Side-chain substitutions in a minibinder against BssR

A tryptophan on a strand marks one edge of an otherwise mostly helical site on BssR, a biofilm formation regulator from Enterobacteriaceae. A 67-residue minibinder was varied against this site. Nothing was assayed, so the structures and all changes in binding are a model's predictions.

Target sequence: MHELRDEALLLQRLGEMHRTLFSTLQICRACGQLSMAESERLRDALFALSAQFRLPGEGVPEQEIVLCQNAAQALSHAALCLMSGPHDCPQWCSVDARKLAACVDELGNVHNALEQASTVTPLD

Starting binder: MERMSREEIAEALRAAARRLGLPPEVRGAIVGAIPDENLRAYVSMVERGDPDKVRESLRELLRSARR

Predicted starting complex, target first:
Amino acid sequence: MHELRDEALLLQRLGEMHRTLFSTLQICRACGQLSMAESERLRDALFALSAQFRLPGEGVPEQEIVLCQNAAQALSHAALCLMSGPHDCPQWCSVDARKLAACVDELGNVHNALEQASTVTPLD
Amino acid sequence: MERMSREEIAEALRAAARRLGLPPEVRGAIVGAIPDENLRAYVSMVERGDPDKVRESLRELLRSARR
């Protein structure tokens, strides 16, 4: 049961992160920038969640292992979109909204796939 | 500056939505559609962004929040 609980928590966090990134994308479409503090906080959260999806899962079906790897990759791609560049000023991080939109779509697709794999589910 | 309360942020966002010509139901729903961690960033967006793009961003956010 601990394995099911851990998977459900990760799925919930992925959905919350997808919603937050979609909301962040609207800011980037309107302004092209995030504050450096916001980009750093979100980037760090994305990498942390990506690392959790890379941890091995005992008894996880093969299909779900691949989806977790895809989730980790999607989260890392989004974090890379939020990295500051050499031309950013100290207060503002430029964000390519087109690239971030692709990352949001990728996360949404992986979240949906994991959600469906979960509900086919457990013997209980 | 950074010490705006949640209610002060909500009022700033509603006032911005009124200035952008958004209908009353949008103005009432905006704050609930924004994840809490994005609220300050949305205040900055409405102050700094191109008005037409900001209006479309807020409409898109609300479409997503409804479903």

The binder's third and fourth helices lay against the target helix carrying R19, S23, Q26 and A30, and the end of the third reached target Q33 and the tryptophan, W92. Every substitution was in the binder, and each trial was built on and compared with the reference, the best design up to that point.

Trial 1 combined A33→V and E60→D, and predicted affinity fell sharply. In binder helix 2, A33 had made a backbone hydrogen bond to target R19, while E60 in helix 4 had rested against target F22 and Q26. Valine adds branching and aspartate shortens reach, but the variant could not be placed reliably, and the two effects could not be separated.

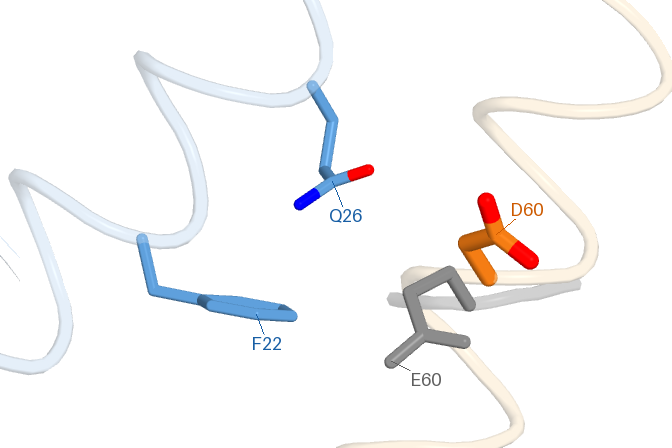
E60→D beside target F22 and Q26, with the old side chain gray, the new one orange and target residues blue. Each close-up shows one of several predicted models, with close polar atoms joined by dashes; a bond that most other predictions lack is treated as absent in the text.

With R48→E and L61→F in trial 2, computed binding went far down. Binder R48, in helix 3, had hydrogen-bonded to target Q33 and lain against W92, and binder L61, in helix 4, had covered target S23. No dependable pose emerged. Either the charge reversal or the bulky ring could have been responsible.

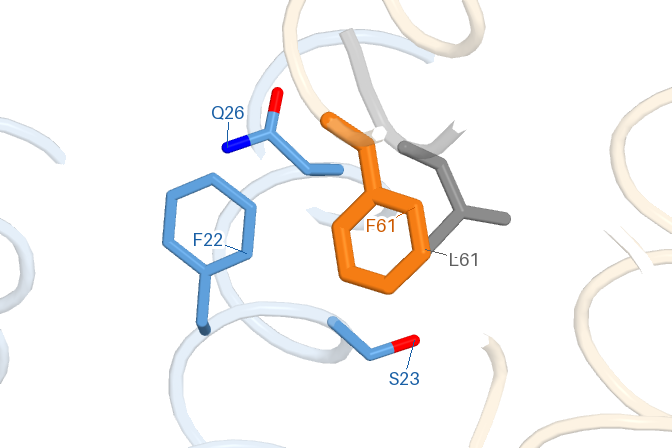
L61→F with target F22, S23 and Q26.

Trial 3 made Y42→F alone, and predicted affinity fell steeply. This tyrosine in binder helix 3 had hydrogen-bonded to the side chain and backbone of target S23 while packing against S23 and I27. Removing only its hydroxyl left the pose uncertain, suggesting that those bonds helped locate the binder.

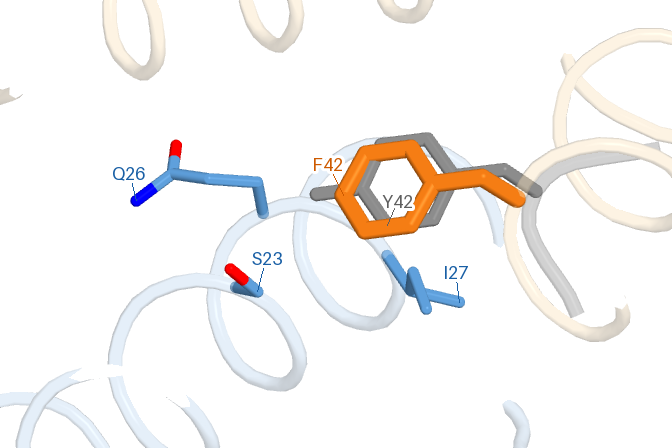
Y42→F with target S23, Q26 and I27.

Computed binding went down with R48→K in trial 4. Lysine kept the charge but lost the hydrogen bond to target Q33 and only grazed W92. Arginine's flat guanidinium group, able to donate hydrogen bonds and lie against a ring, probably mattered more than charge alone.

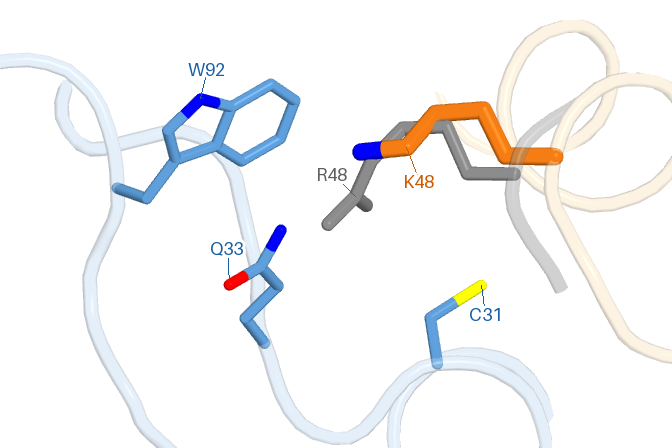
R48→K with target C31, Q33 and W92.

In trial 5, Y42→W, predicted affinity fell. Tryptophan still hydrogen-bonded to target S23 and packed against I27, but it lost the bond to the S23 backbone and leaned on Q26 instead of S23. Binder L61 also picked up target F22. A ring with a donor seemed a partial replacement for tyrosine, better than a ring without one.

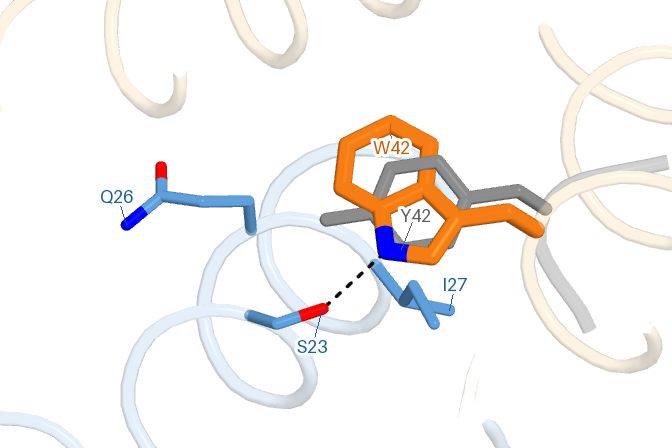
Y42→W with target S23, Q26 and I27.

Trial 6 tried Y42→L, and computed binding went down by a wide margin. The binder had no well-defined placement. Leucine, like phenylalanine, offers target S23 no side-chain hydrogen bond, which fitted the idea that hydrophobic packing was insufficient here.

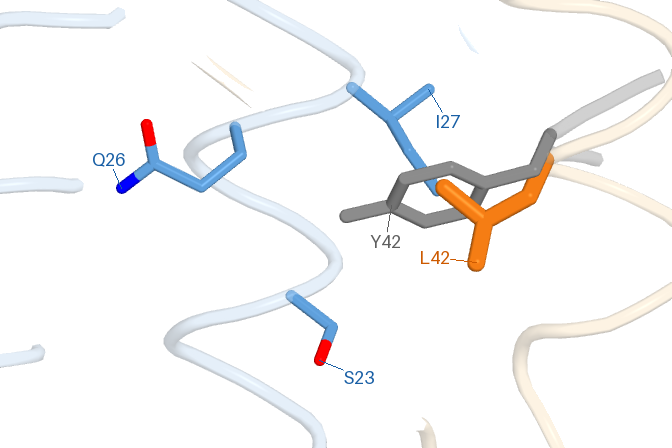
Y42→L with target S23, Q26 and I27.

A33→G and E60→L came together in trial 7, where predicted affinity fell heavily. Glycine could have loosened the helix end that bonded to target R19, and leucine removed a charge beside target F22 and Q26. With the pose unresolved, neither explanation could be checked.

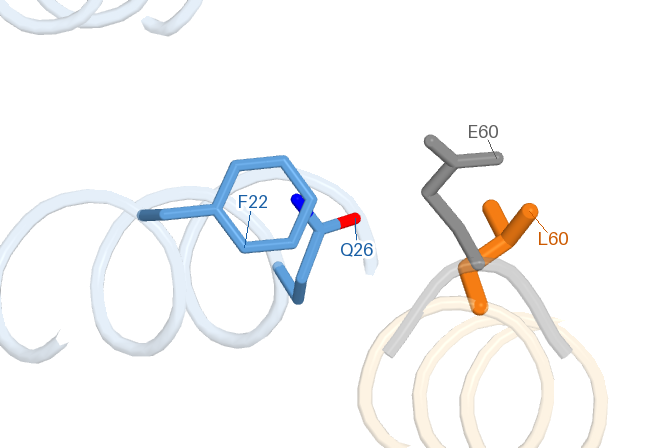
E60→L with target F22 and Q26.

Trial 8 introduced N38→D, and computed binding went down. The asparagine in binder helix 3 had hydrogen-bonded to target S23 and T24, whereas aspartate, which is charged and lacks the amide donor, only brushed T20 and S23. Binder P35 and L61 lost their packing on target S23, and binder E37 its packing on T20. A new backbone bond from binder D50 to target A30 and contact between binder L61 and target F22 apparently did not compensate.

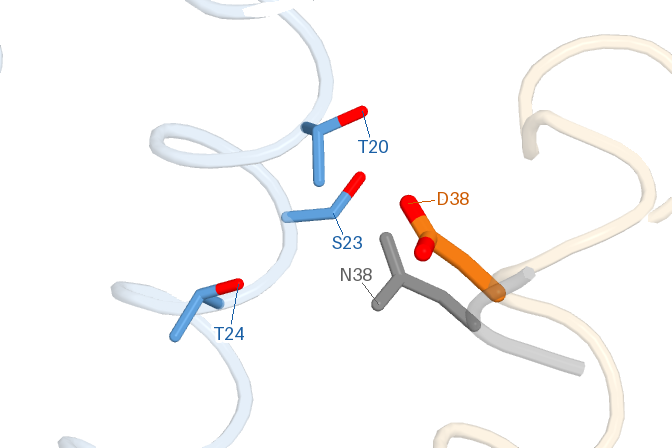
N38→D with target T20, S23 and T24.

S57→H, in trial 9, brought a large fall in predicted affinity. The serine in binder helix 4 had sat against target Q26 and hydrogen-bonded to its backbone. The variant had no trustworthy pose, plausibly because a ring could not fit so close to the target helix.

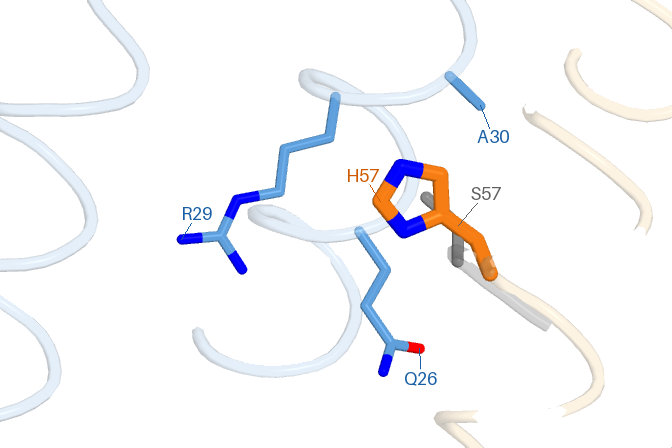
S57→H with target Q26, R29 and A30.

Trial 10 paired A33→G with S57→T, and computed binding went sharply down. Threonine kept a hydroxyl but added a methyl group near target Q26, while glycine again altered the backbone facing target R19. The complex was too uncertain to show which mattered.

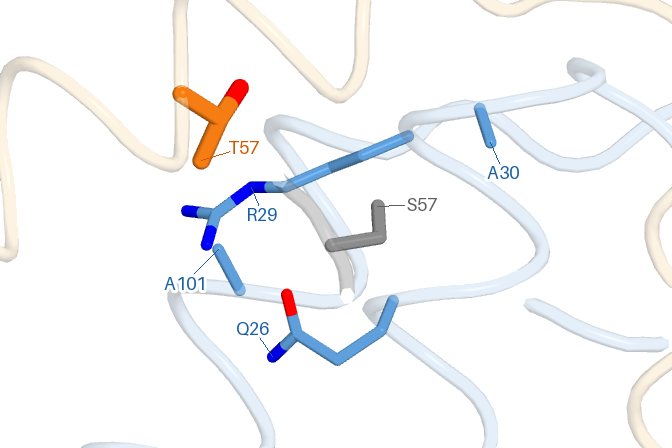
S57→T, overlaid on the reference pose, with target Q26, R29 and A30.

Predicted affinity fell with R48→Q in trial 11. Like lysine, glutamine made no hydrogen bond to target Q33 and scarcely reached W92. Neither a positive charge nor a polar amide reproduced what arginine did.

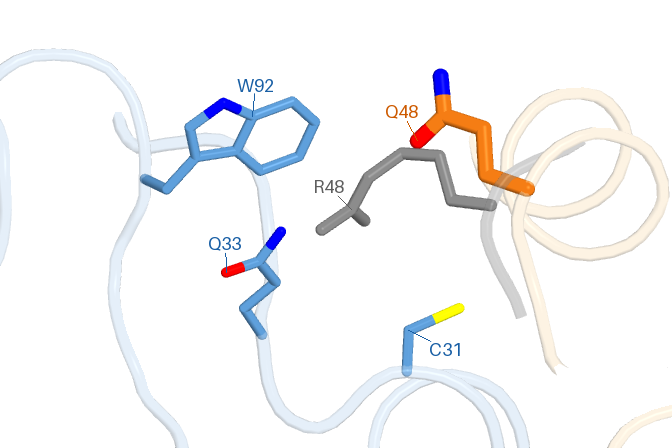
R48→Q with target C31, Q33 and W92.

Trial 12 made L61→Y, and computed binding went a long way down. No reliable pose remained. The space over target S23 was probably too tight for an aromatic ring, which would also fit the phenylalanine in trial 2.

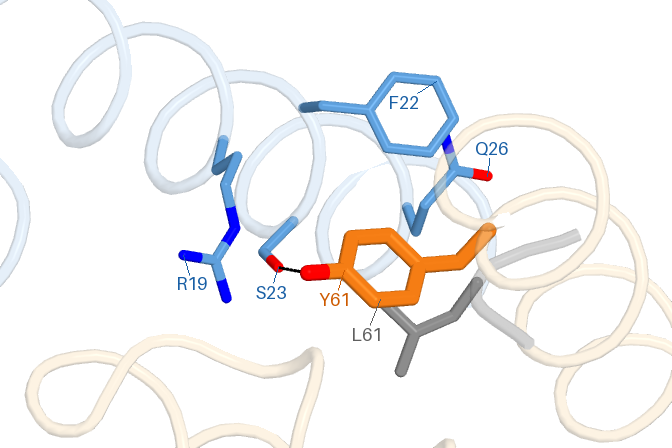
L61→Y with target R19, F22, S23 and Q26.

For P35→A with L61→F, trial 13, predicted affinity fell steeply. Binder P35, in the loop before helix 3, had packed against target R19 and S23. The binder could not be positioned with confidence. Crowding at position 61 was again a candidate, but so was losing the rigid proline.

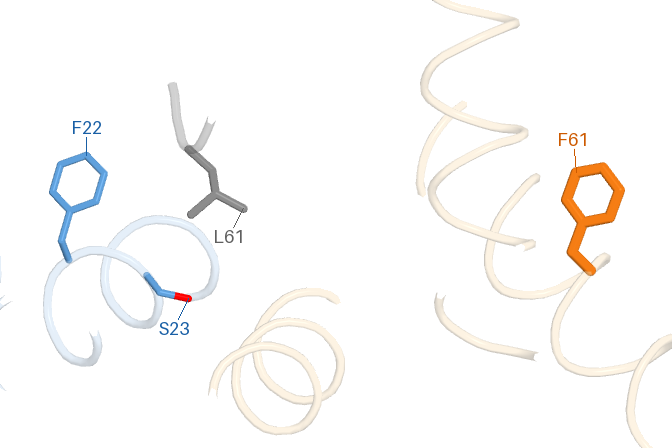
L61→F, overlaid on the reference pose, with target F22 and S23.

Trial 14 made S64→Y, and predicted affinity rose. Serine, near the end of binder helix 4, had touched only target F22. Tyrosine spread across target H18, R19 and F22 and hydrogen-bonded to H18. This edge of the site evidently had room for a ring with a polar tip, and the variant became the reference.

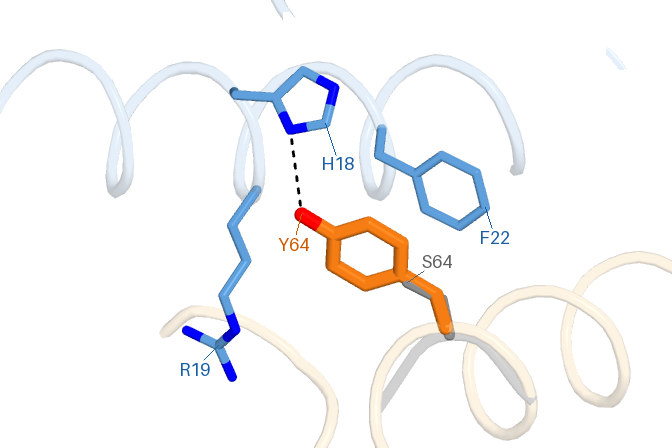
S64→Y with target H18, R19 and F22.

With S44→W and S57→V in trial 15, computed binding went down. In binder helix 3, tryptophan packed against target C31 and W92, where serine had hardly made contact, but binder R48 lost its hold on target Q33 and W92. Valine touched target Q26 and A30 without serine's backbone bond. Displacement of the arginine was a plausible cause, though the valine may have contributed.

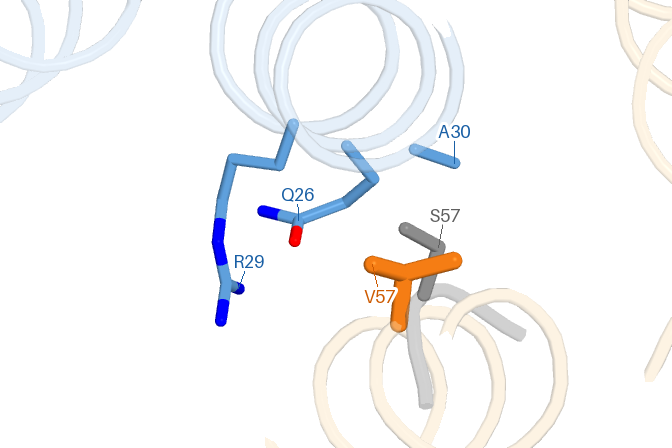
S57→V with target Q26, R29 and A30.

Trial 16 combined Y42→F and E60→R, and predicted affinity fell greatly. Phenylalanine kept the packing on target S23 and I27 but none of tyrosine's hydrogen bonds. Binder E60 had only skimmed target F22 and Q26 in this reference, and arginine packed against Q26 and R29, bringing like charges together. Repulsion may have added to the loss, although Y42→F had been very costly alone.

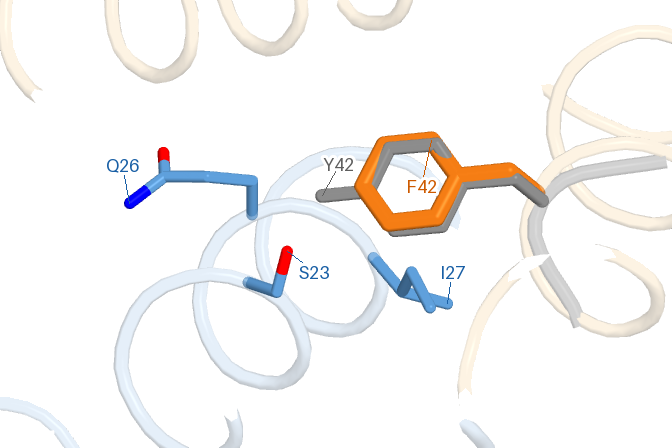
Y42→F with target S23, Q26 and I27.

P35→A and N38→W followed in trial 17, and computed binding went far down. The pair removed the proline's packing on target R19 and S23 and put a large ring in place of the amide bonded to S23. No convincing pose was found, so their shares remained unknown.

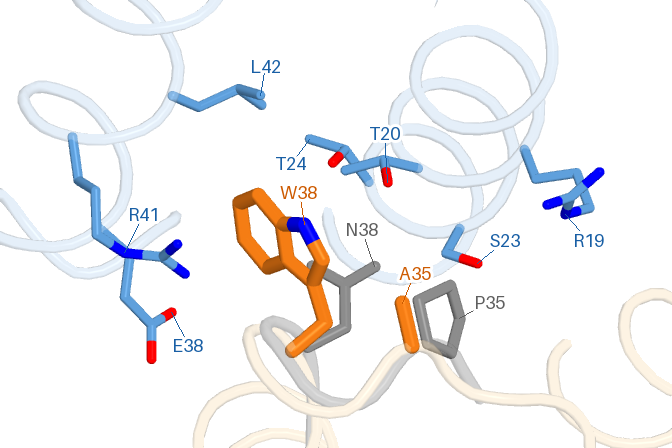
N38→W and P35→A with target R19, T20, S23, T24 and R41.

In trial 18, with S57→A and L61→I, computed binding went up. Alanine stayed against target Q26 without the backbone hydrogen bond, so that bond was dispensable in this combination. Isoleucine touched target F22 as well as S23, and binder E60 settled against Q26. A closer fit of compact side chains was a reasonable inference, though neither was tested alone. Both passed into the reference.

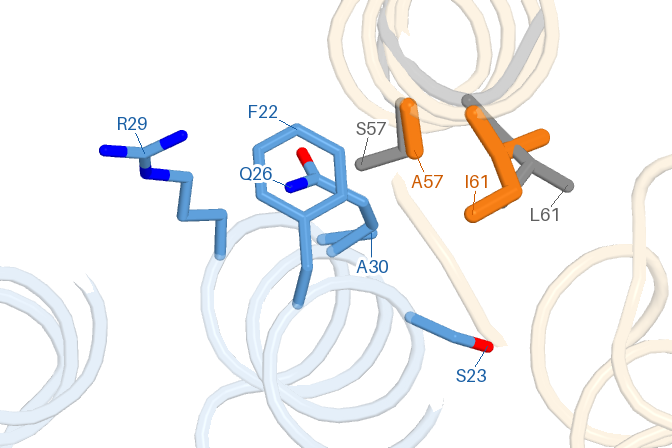
S57→A and L61→I with target F22, S23, Q26, R29 and A30.

Trial 19 brought E37→Q and G49→A, and predicted affinity rose. In binder helix 3, glutamine kept glutamate's hydrogen bond and packing with target T20, so the contacts showed no reason for a gain there. In the loop after that helix, alanine packed against target A30, which glycine had barely reached. The added methyl may have helped, but it was not isolated. Both substitutions were kept.

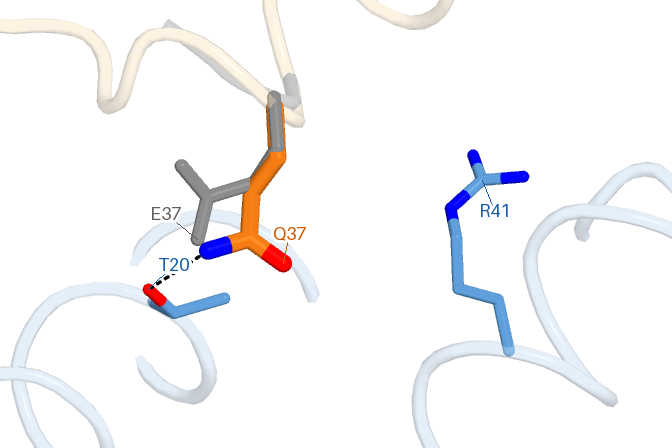
E37→Q with target T20 and R41.

That variant was the best overall, carrying E37→Q, G49→A, S57→A, L61→I and S64→Y. Its modelled interface was confident, and its predicted affinity had risen far above that of the starting binder.

Final binder: MERMSREEIAEALRAAARRLGLPPEVRGAIVGAIPDQNLRAYVSMVERADPDKVREALREILRYARR

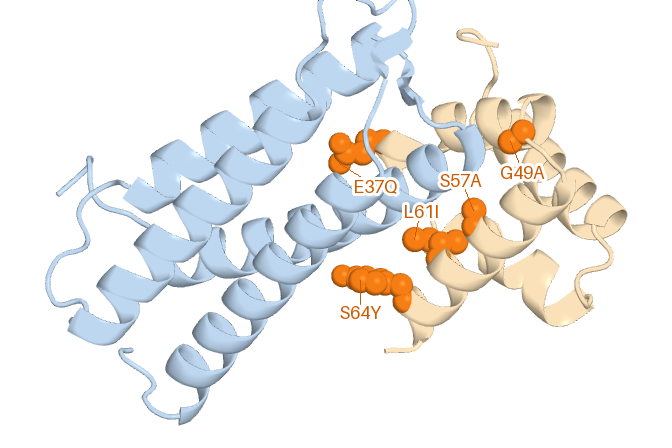
The final complex, with the target pale blue, the binder pale orange and side chains that differ from the start as orange spheres.

The predictions favored a binder that met target S23 and T24 with hydrogen-bonding side chains, tyrosine at binder position 42 and asparagine at 38. They preferred arginine at 48 for target Q33 and W92, and tyrosine at 64 for target H18, R19 and F22. Between these, they favored compact hydrophobic residues: alanine at 57 against target Q26, isoleucine at 61 against F22 and S23, and alanine at 49 against A30. Those three, like glutamine at 37 beside target T20, were supported only by paired substitutions. Binder A33 and P35 at target R19, and binder E60 at F22 and Q26, were retained but never changed alone, and binder M45 against target I27, A30 and C31 was never varied.

The predictions argued against losing the hydroxyl at binder position 42, putting aspartate at 38, replacing arginine at 48, or placing rings at 57 or 61. More tentatively, they disfavored a bulky residue at 44 that could displace binder R48, and a positive charge at 60 beside target R29.